Designing a minibinder for an Aspergillus PARP-type domain

This site on an Aspergillus PARP-type domain-containing protein mixes hydrophobic strand residues with polar loops and charged helices. A binder must cover the greasy parts while compensating polar groups for the water they lose.

Target sequence: MPSYRLEQASTGRAGCQNKECKDEKVKIAKGELRLGTWVDTERIQAFFWRHWGCVTPRIIASLNENLGDDDEKDYEQLDGFEDLTPENQEKVKKALEQGHVDDKEWKGDIEMNRPGKNGFRKRGSKKKTAAAEVCLTITTM

Starting 90-residue binder: QNAYENGYTFKDLSKETFNELMKYYNLYKDTDDLFEMMYYIDNFIRILEKVGAGKYFIFFLLYEGFGIDQDDIPEDIYEQIKKDFLEYLQ

Predicted complex (target, then binder):
Amino acid sequence: MPSYRLEQASTGRAGCQNKECKDEKVKIAKGELRLGTWVDTERIQAFFWRHWGCVTPRIIASLNENLGDDDEKDYEQLDGFEDLTPENQEKVKKALEQGHVDDKEWKGDIEMNRPGKNGFRKRGSKKKTAAAEVCLTITTM
Amino acid sequence: QNAYENGYTFKDLSKETFNELMKYYNLYKDTDDLFEMMYYIDNFIRILEKVGAGKYFIFFLLYEGFGIDQDDIPEDIYEQIKKDFLEYLQ
């Protein structure tokens, strides 16, 4: 089971690991509600962050599995939940109860923001200019 | 005393090594799978360690490439690496 953490972002420097955010190098603003997944390999130990609006229904299902399947969920078992603002605590509770983040917060296509879905967009016809894109994505900062 | 503190700079980064790093960066970009991303980033770091890049060189590329904001780089060192990176690319 993945280890998760909830927080209002402590800096504005971390990138969002959602694929569209990676493509655009979008950062998570300081104070913004975000979900971290703990990564631990031979060479890196770090949280991979996502904007709350980039948390897919499949990720919400995974969070629910960590809480168990009973009717009395102890949300304070979620790392960092107790330190969230009351407004953000309610956002998280609602998402866990309904199985997806609120449509107003969601950054993708609404139809992808339903239980069982994973991803942001229906299949699209994006054209790729791979060579130019590769060079530019490393150089932009 | 800087020169990214162990002496390895962008002047030492071969085109062949850069192309290998770019391969793993592009693989990371193109996947939504957490374990694949972990594997590609781990290999990216392995290549940098193999060629002798210092910690701040590696931290810079983790931040700029992968959005990993975990490690501090002194601001003067960061600005020097960023300047050299831009010159390396053009």

All structures and binding effects here are computed predictions, not laboratory measurements. Each candidate makes one or two swaps in the current lead, initially the starting binder. Residues belong to the binder unless labelled as the target's.

Q: Should I expect p.Asp30Thr/p.Met37Trp to leave binding intact, or change it?

A: Change it, much for the worse, as modelled. Position 30 grazes target Lys19 either way. In helix 2, Trp37 keeps methionine's contact with target Lys22 and adds target Gln17 and Phe48, but Leu34 loses target Phe48. The bulky ring may displace its neighbour.

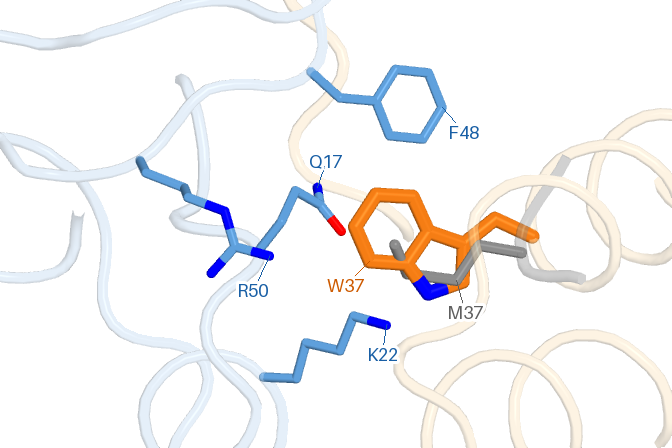
The p.Met37Trp swap (old side chain gray, new orange) with target Gln17, Lys22, Phe48 and Arg50 (blue). The close-ups each come from a single predicted structure, whose polar contacts are dashed; a bond that most other predictions lack is treated as absent in the text.

Q: Does p.Thr31Ala push predicted affinity up or down?

A: Down. This loop residue keeps its backbone hydrogen bond to target Lys22, so the contacts do not explain the loss.

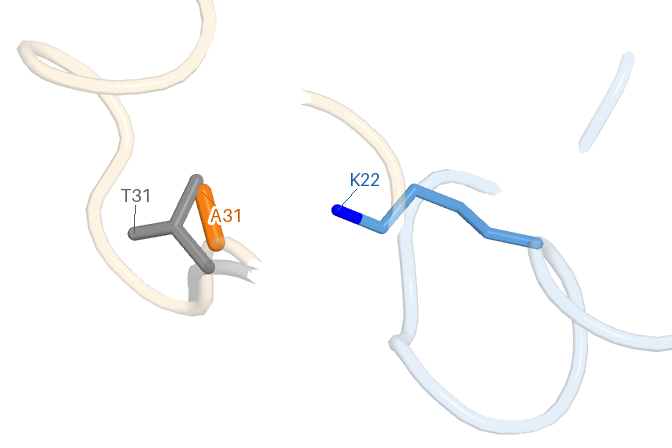
The p.Thr31Ala swap with target Lys22.

Q: Is p.Glu64Leu/p.Gln70Pro an improvement or a regression in modelled binding?

A: Neither; it is about level, and the current lead stays. Position 64 in helix 3 moves from target Met141 to target Thr137. Loop residue Pro70 rests against target Arg13, giving up glutamine's hydrogen bond to the target Gln45 backbone. The binder shifts, and gains and losses elsewhere seem to cancel.

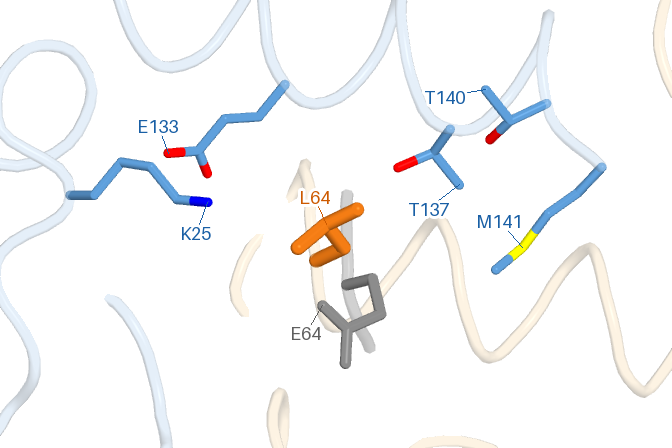
The p.Glu64Leu swap with target Thr137 and Met141.

Q: Does p.Asp69Gly/p.Leu89Asn leave predicted affinity intact?

A: No, it drops sharply, and the binder cannot be placed reliably. Glycine removes loop residue Asp69's hydrogen bond to target Thr11 and salt bridge to target Arg13. Leu89 in helix 4 has no stable target contact, so the missing carboxylate is the likelier cause.

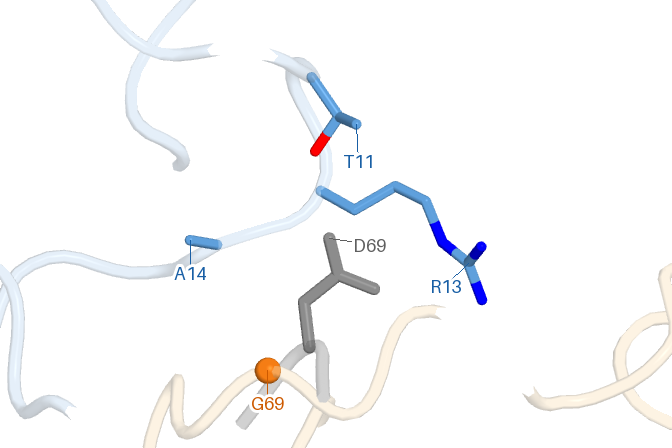
The p.Asp69Gly swap with target Thr11, Arg13 and Ala14.

Q: Should I expect p.Phe59Tyr/p.Asp72Lys to change binding?

A: Yes, for the better in the prediction, and this candidate becomes the current lead. Neither position 59 in helix 3 nor loop position 72 steadily touches the target, before or after. Tyr63 gains a hydrogen bond to the target Arg13 backbone while Asp69 leaves target Ala14, so the benefit may be indirect.

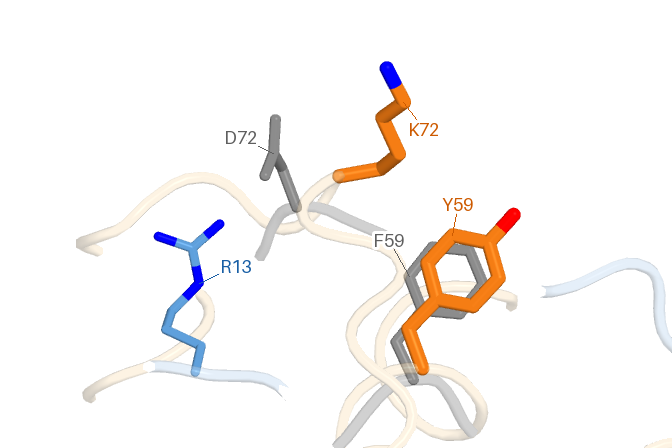
The p.Phe59Tyr/p.Asp72Lys swaps with target Arg13.

Q: Which way does p.Lys55Ala push computed affinity?

A: Neither direction, it seems, and the swap is not kept. Neither side chain at this helix 3 position makes lasting target contact in this pose.

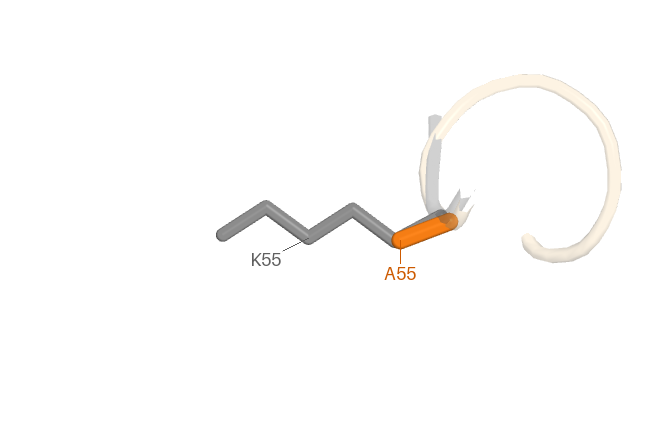
The p.Lys55Ala swap, with no target residue near enough to draw.

Q: For predicted binding, is p.Tyr25Asn/p.Asp42Gln an improvement or a regression?

A: An improvement, and both swaps join the current lead. In helix 1, position 25 loses its hydrogen bond to target Lys25. In helix 2, position 42 gives up bonds to target Thr41 and Arg43, but also escapes the like charge of target Glu42. The binder resettles, losing some packing while Asp33 forms a salt bridge with target Arg58, Leu34 meets target Ile59 and Phe35 meets target Pro2. The new pose may explain the gain, though neither swap can be credited alone.

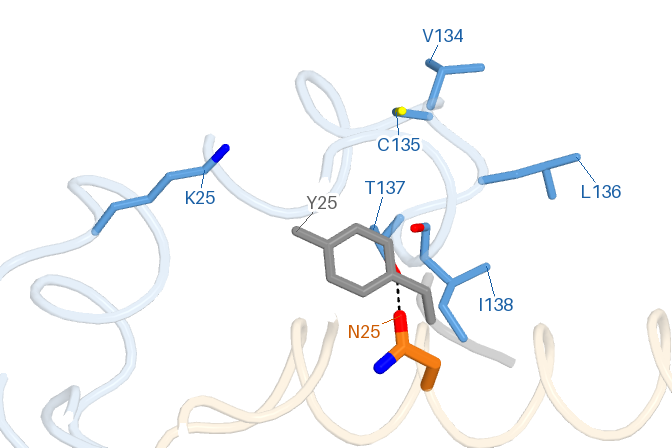
The p.Tyr25Asn swap with target Lys25 and Val134 through Ile138.

Q: Does modelled affinity stay intact with p.Ile41Glu/p.Leu62Phe?

A: No, it falls steeply. Both positions, in helices 2 and 3, still lie against target Phe48, and Glu41 adds a hydrogen bond to target Gln17. However, Thr31 and Tyr59 lose hydrogen bonds to the target. Burying a charge beside an aromatic ring, crowding it with another ring, or both could be responsible.

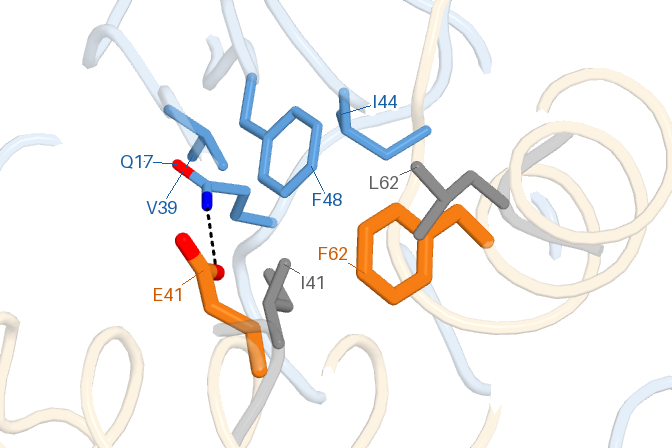
The p.Ile41Glu/p.Leu62Phe swaps with target Gln17, Val39, Ile44 and Phe48.

Q: Should I expect p.Phe18Tyr/p.Asp69Glu to preserve binding or alter it?

A: Alter it, with a large predicted loss. Position 18 in helix 1 has no steady partner on the target either way. Glu69 touches target Arg13 and Ala14 but lacks aspartate's salt bridge and hydrogen bond. The charge is unchanged, which suggests that side-chain length matters.

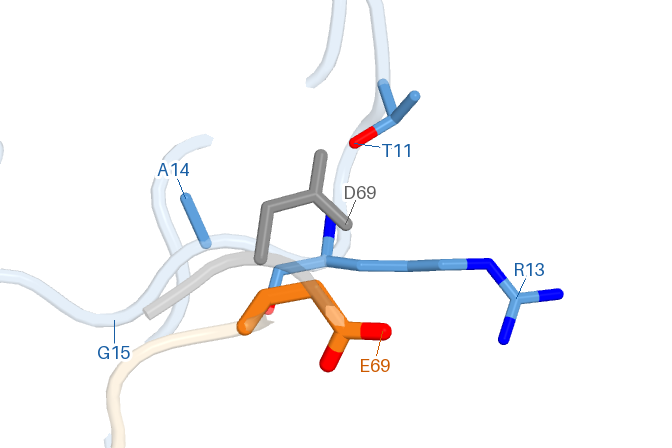
The p.Asp69Glu swap with target Thr11, Arg13, Ala14 and Gly15.

Q: Would p.Asn6Trp/p.Phe66Arg move predicted affinity up or down?

A: Far down, with no dependable pose. Loop residue Asn6 only brushes target Arg43, while Phe66 in helix 3 makes a backbone hydrogen bond with target Gln17. Arginine could make that bond too, so perhaps the ring helps hold the backbone in place.

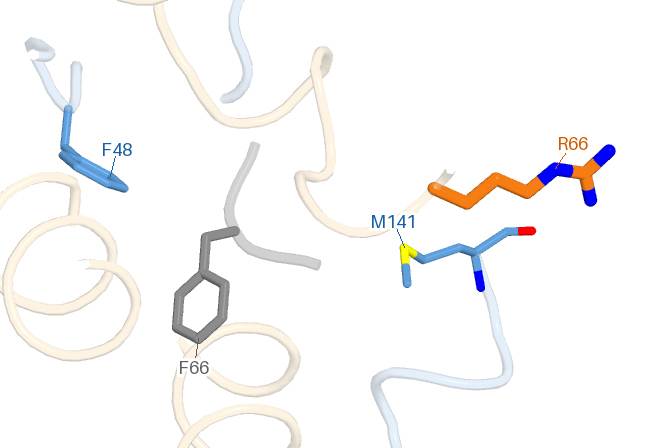
The p.Phe66Arg swap, overlaid on the earlier pose, with target Phe48 and Met141.

Q: Does p.Glu49Arg/p.Ala53Gln mark an improvement or a regression in computed binding?

A: A large regression, leaving the placement uncertain. In the current lead, Glu49 in helix 2 hydrogen-bonds to target Thr41 and the backbone of target Glu42 and Arg43. Loop residue Ala53 adds a backbone bond with target Arg43. Arginine cannot replace glutamate as an acceptor, and glutamine may crowd the loop.

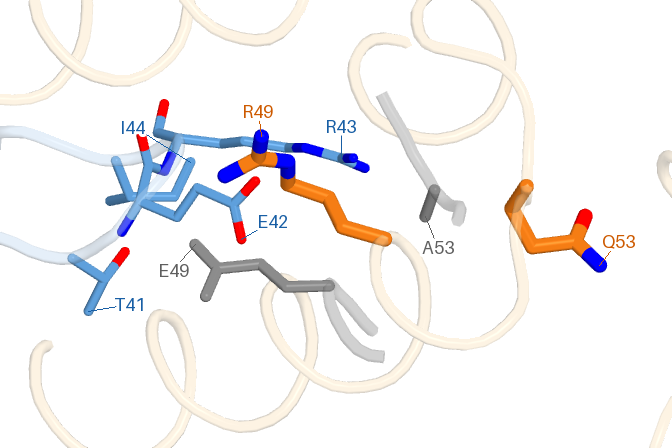
The p.Glu49Arg/p.Ala53Gln swaps, overlaid on the earlier pose, with target Thr41 through Ile44.

Q: Does p.Tyr28Gln/p.Asp30Tyr preserve expected affinity?

A: No, it drops heavily, and no trustworthy complex emerges. In helix 1, Tyr28 lies against target Gln17 and Lys22 and hydrogen-bonds with both, whereas Asp30 hardly reaches target Lys19. Losing the broad, polar-tipped ring at position 28 plausibly costs more.

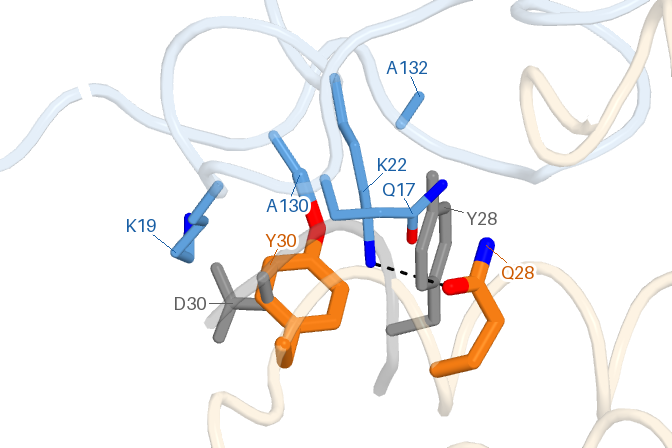
The p.Tyr28Gln/p.Asp30Tyr swaps with target Gln17, Lys19 and Lys22.

Q: Should I expect binding to hold or change with p.Phe35Met?

A: To change, greatly for the worse, in a prediction that settles on no clear pose. Phe35 in helix 2 rests against target Pro2 and Arg58. Flat aromatic faces suit proline and arginine, and flexible methionine probably cannot substitute.

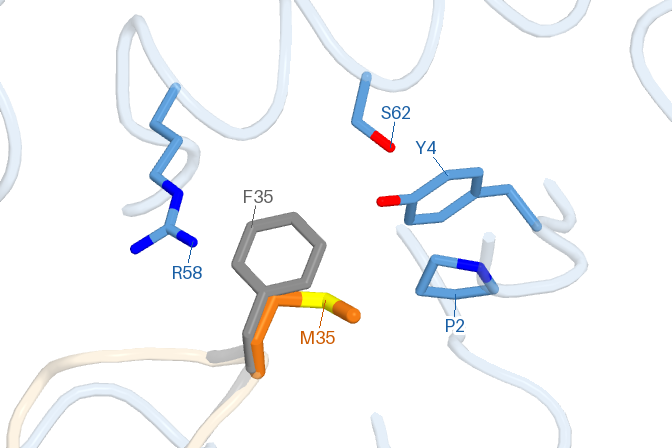
The p.Phe35Met swap, overlaid on the earlier pose, with target Pro2, Tyr4, Arg58 and Ser62.

Q: Does p.Glu64Gln/p.Phe66Met raise or lower modelled affinity?

A: It lowers it greatly, and the docking is unreliable. In helix 3, Glu64 has no persistent target contact, while Phe66 has its backbone bond with target Gln17. This second loss without Phe66 points to a role for the ring, although both candidates carry another swap.

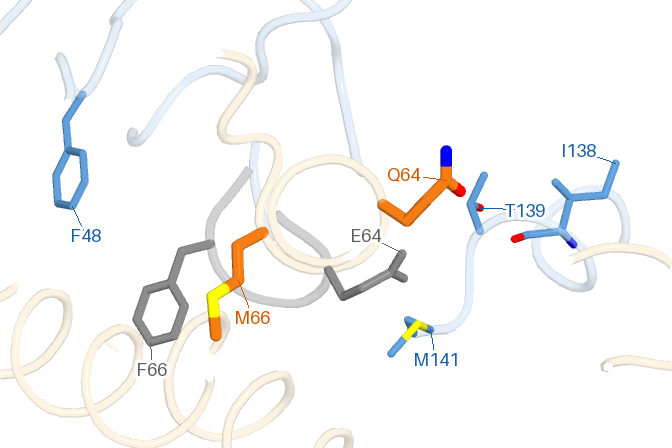
The p.Glu64Gln/p.Phe66Met swaps with target Phe48, Ile138, Thr139 and Met141.

Q: Is p.Met22Leu/p.Leu89Pro an advance or a regression in predicted binding?

A: A severe regression, without a credible pose. Met22 in helix 1 touches target Leu136, and Leu89 has no regular target contact. Branched leucine may fit poorly at position 22, or proline may disrupt helix 4.

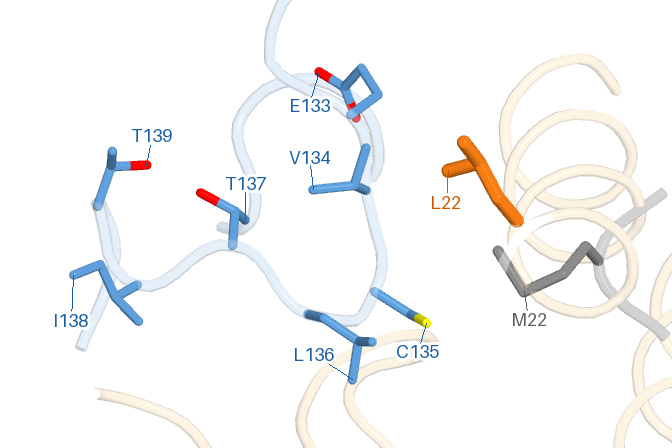
The p.Met22Leu swap with target Glu133 through Thr139.

Q: Does p.Leu34Glu leave computed affinity intact?

A: No, it actually increases, and the swap is kept. In helix 2, Leu34 touches target Thr37 and Ile59. Glu34 retains the latter contact and hydrogen-bonds to target Thr56. Met37 regains target Lys22, though Phe35 and Met38 each lose a packing partner. Glutamate probably suits this spot because its stem packs while its tip accepts a hydrogen bond near the target's arginines.

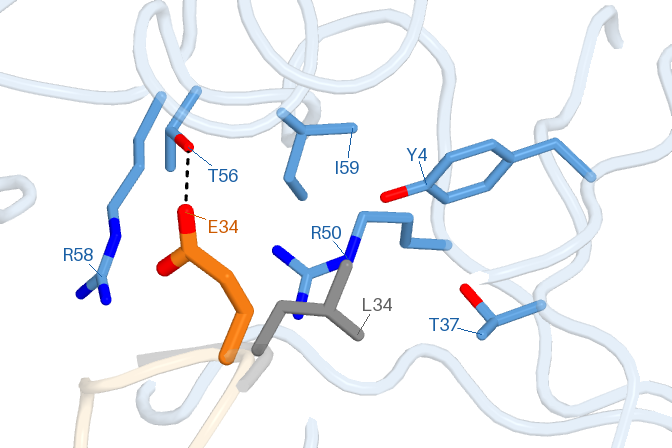
The p.Leu34Glu swap with target Thr37, Arg50, Thr56, Arg58 and Ile59.

The best design carries p.Tyr25Asn/p.Leu34Glu/p.Asp42Gln/p.Phe59Tyr/p.Asp72Lys. It has a confidently modelled interface and is predicted to bind far better than the start.

Final sequence: QNAYENGYTFKDLSKETFNELMKYNNLYKDTDDEFEMMYYIQNFIRILEKVGAGKYFIYFLLYEGFGIDQDKIPEDIYEQIKKDFLEYLQ

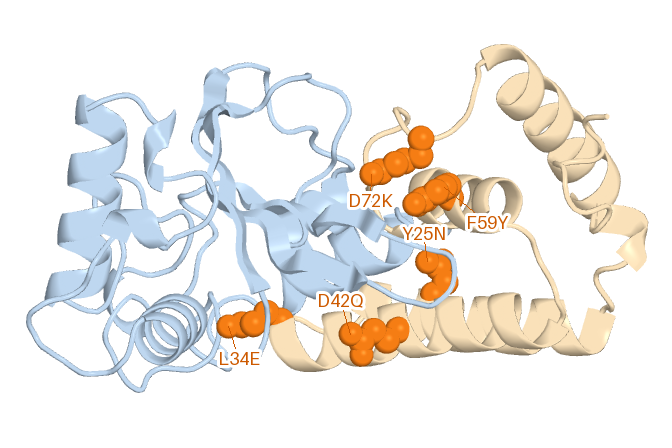
The final complex, with the target pale blue, the binder pale orange and changed side chains as orange spheres.

The predictions favor a hydrophobic centre, with Ile41, Leu62 and Ile68 covering target Phe48, and Ile45, Ile58 and Tyr59 against target Ile44. Around it they favor well-placed acids: Asp69 for target Thr11 and Arg13, Glu49 for the target loop from Thr41 to Arg43, Asp33 for target Arg58 and Glu34 for target Thr56.

They also favor threonine at position 31 and an aromatic ring at 35, and probably rings at 28 and 66. On the less certain evidence of paired swaps, they disfavor charge or extra bulk against target Phe48, a longer or missing side chain at 69, and charge reversal at 49.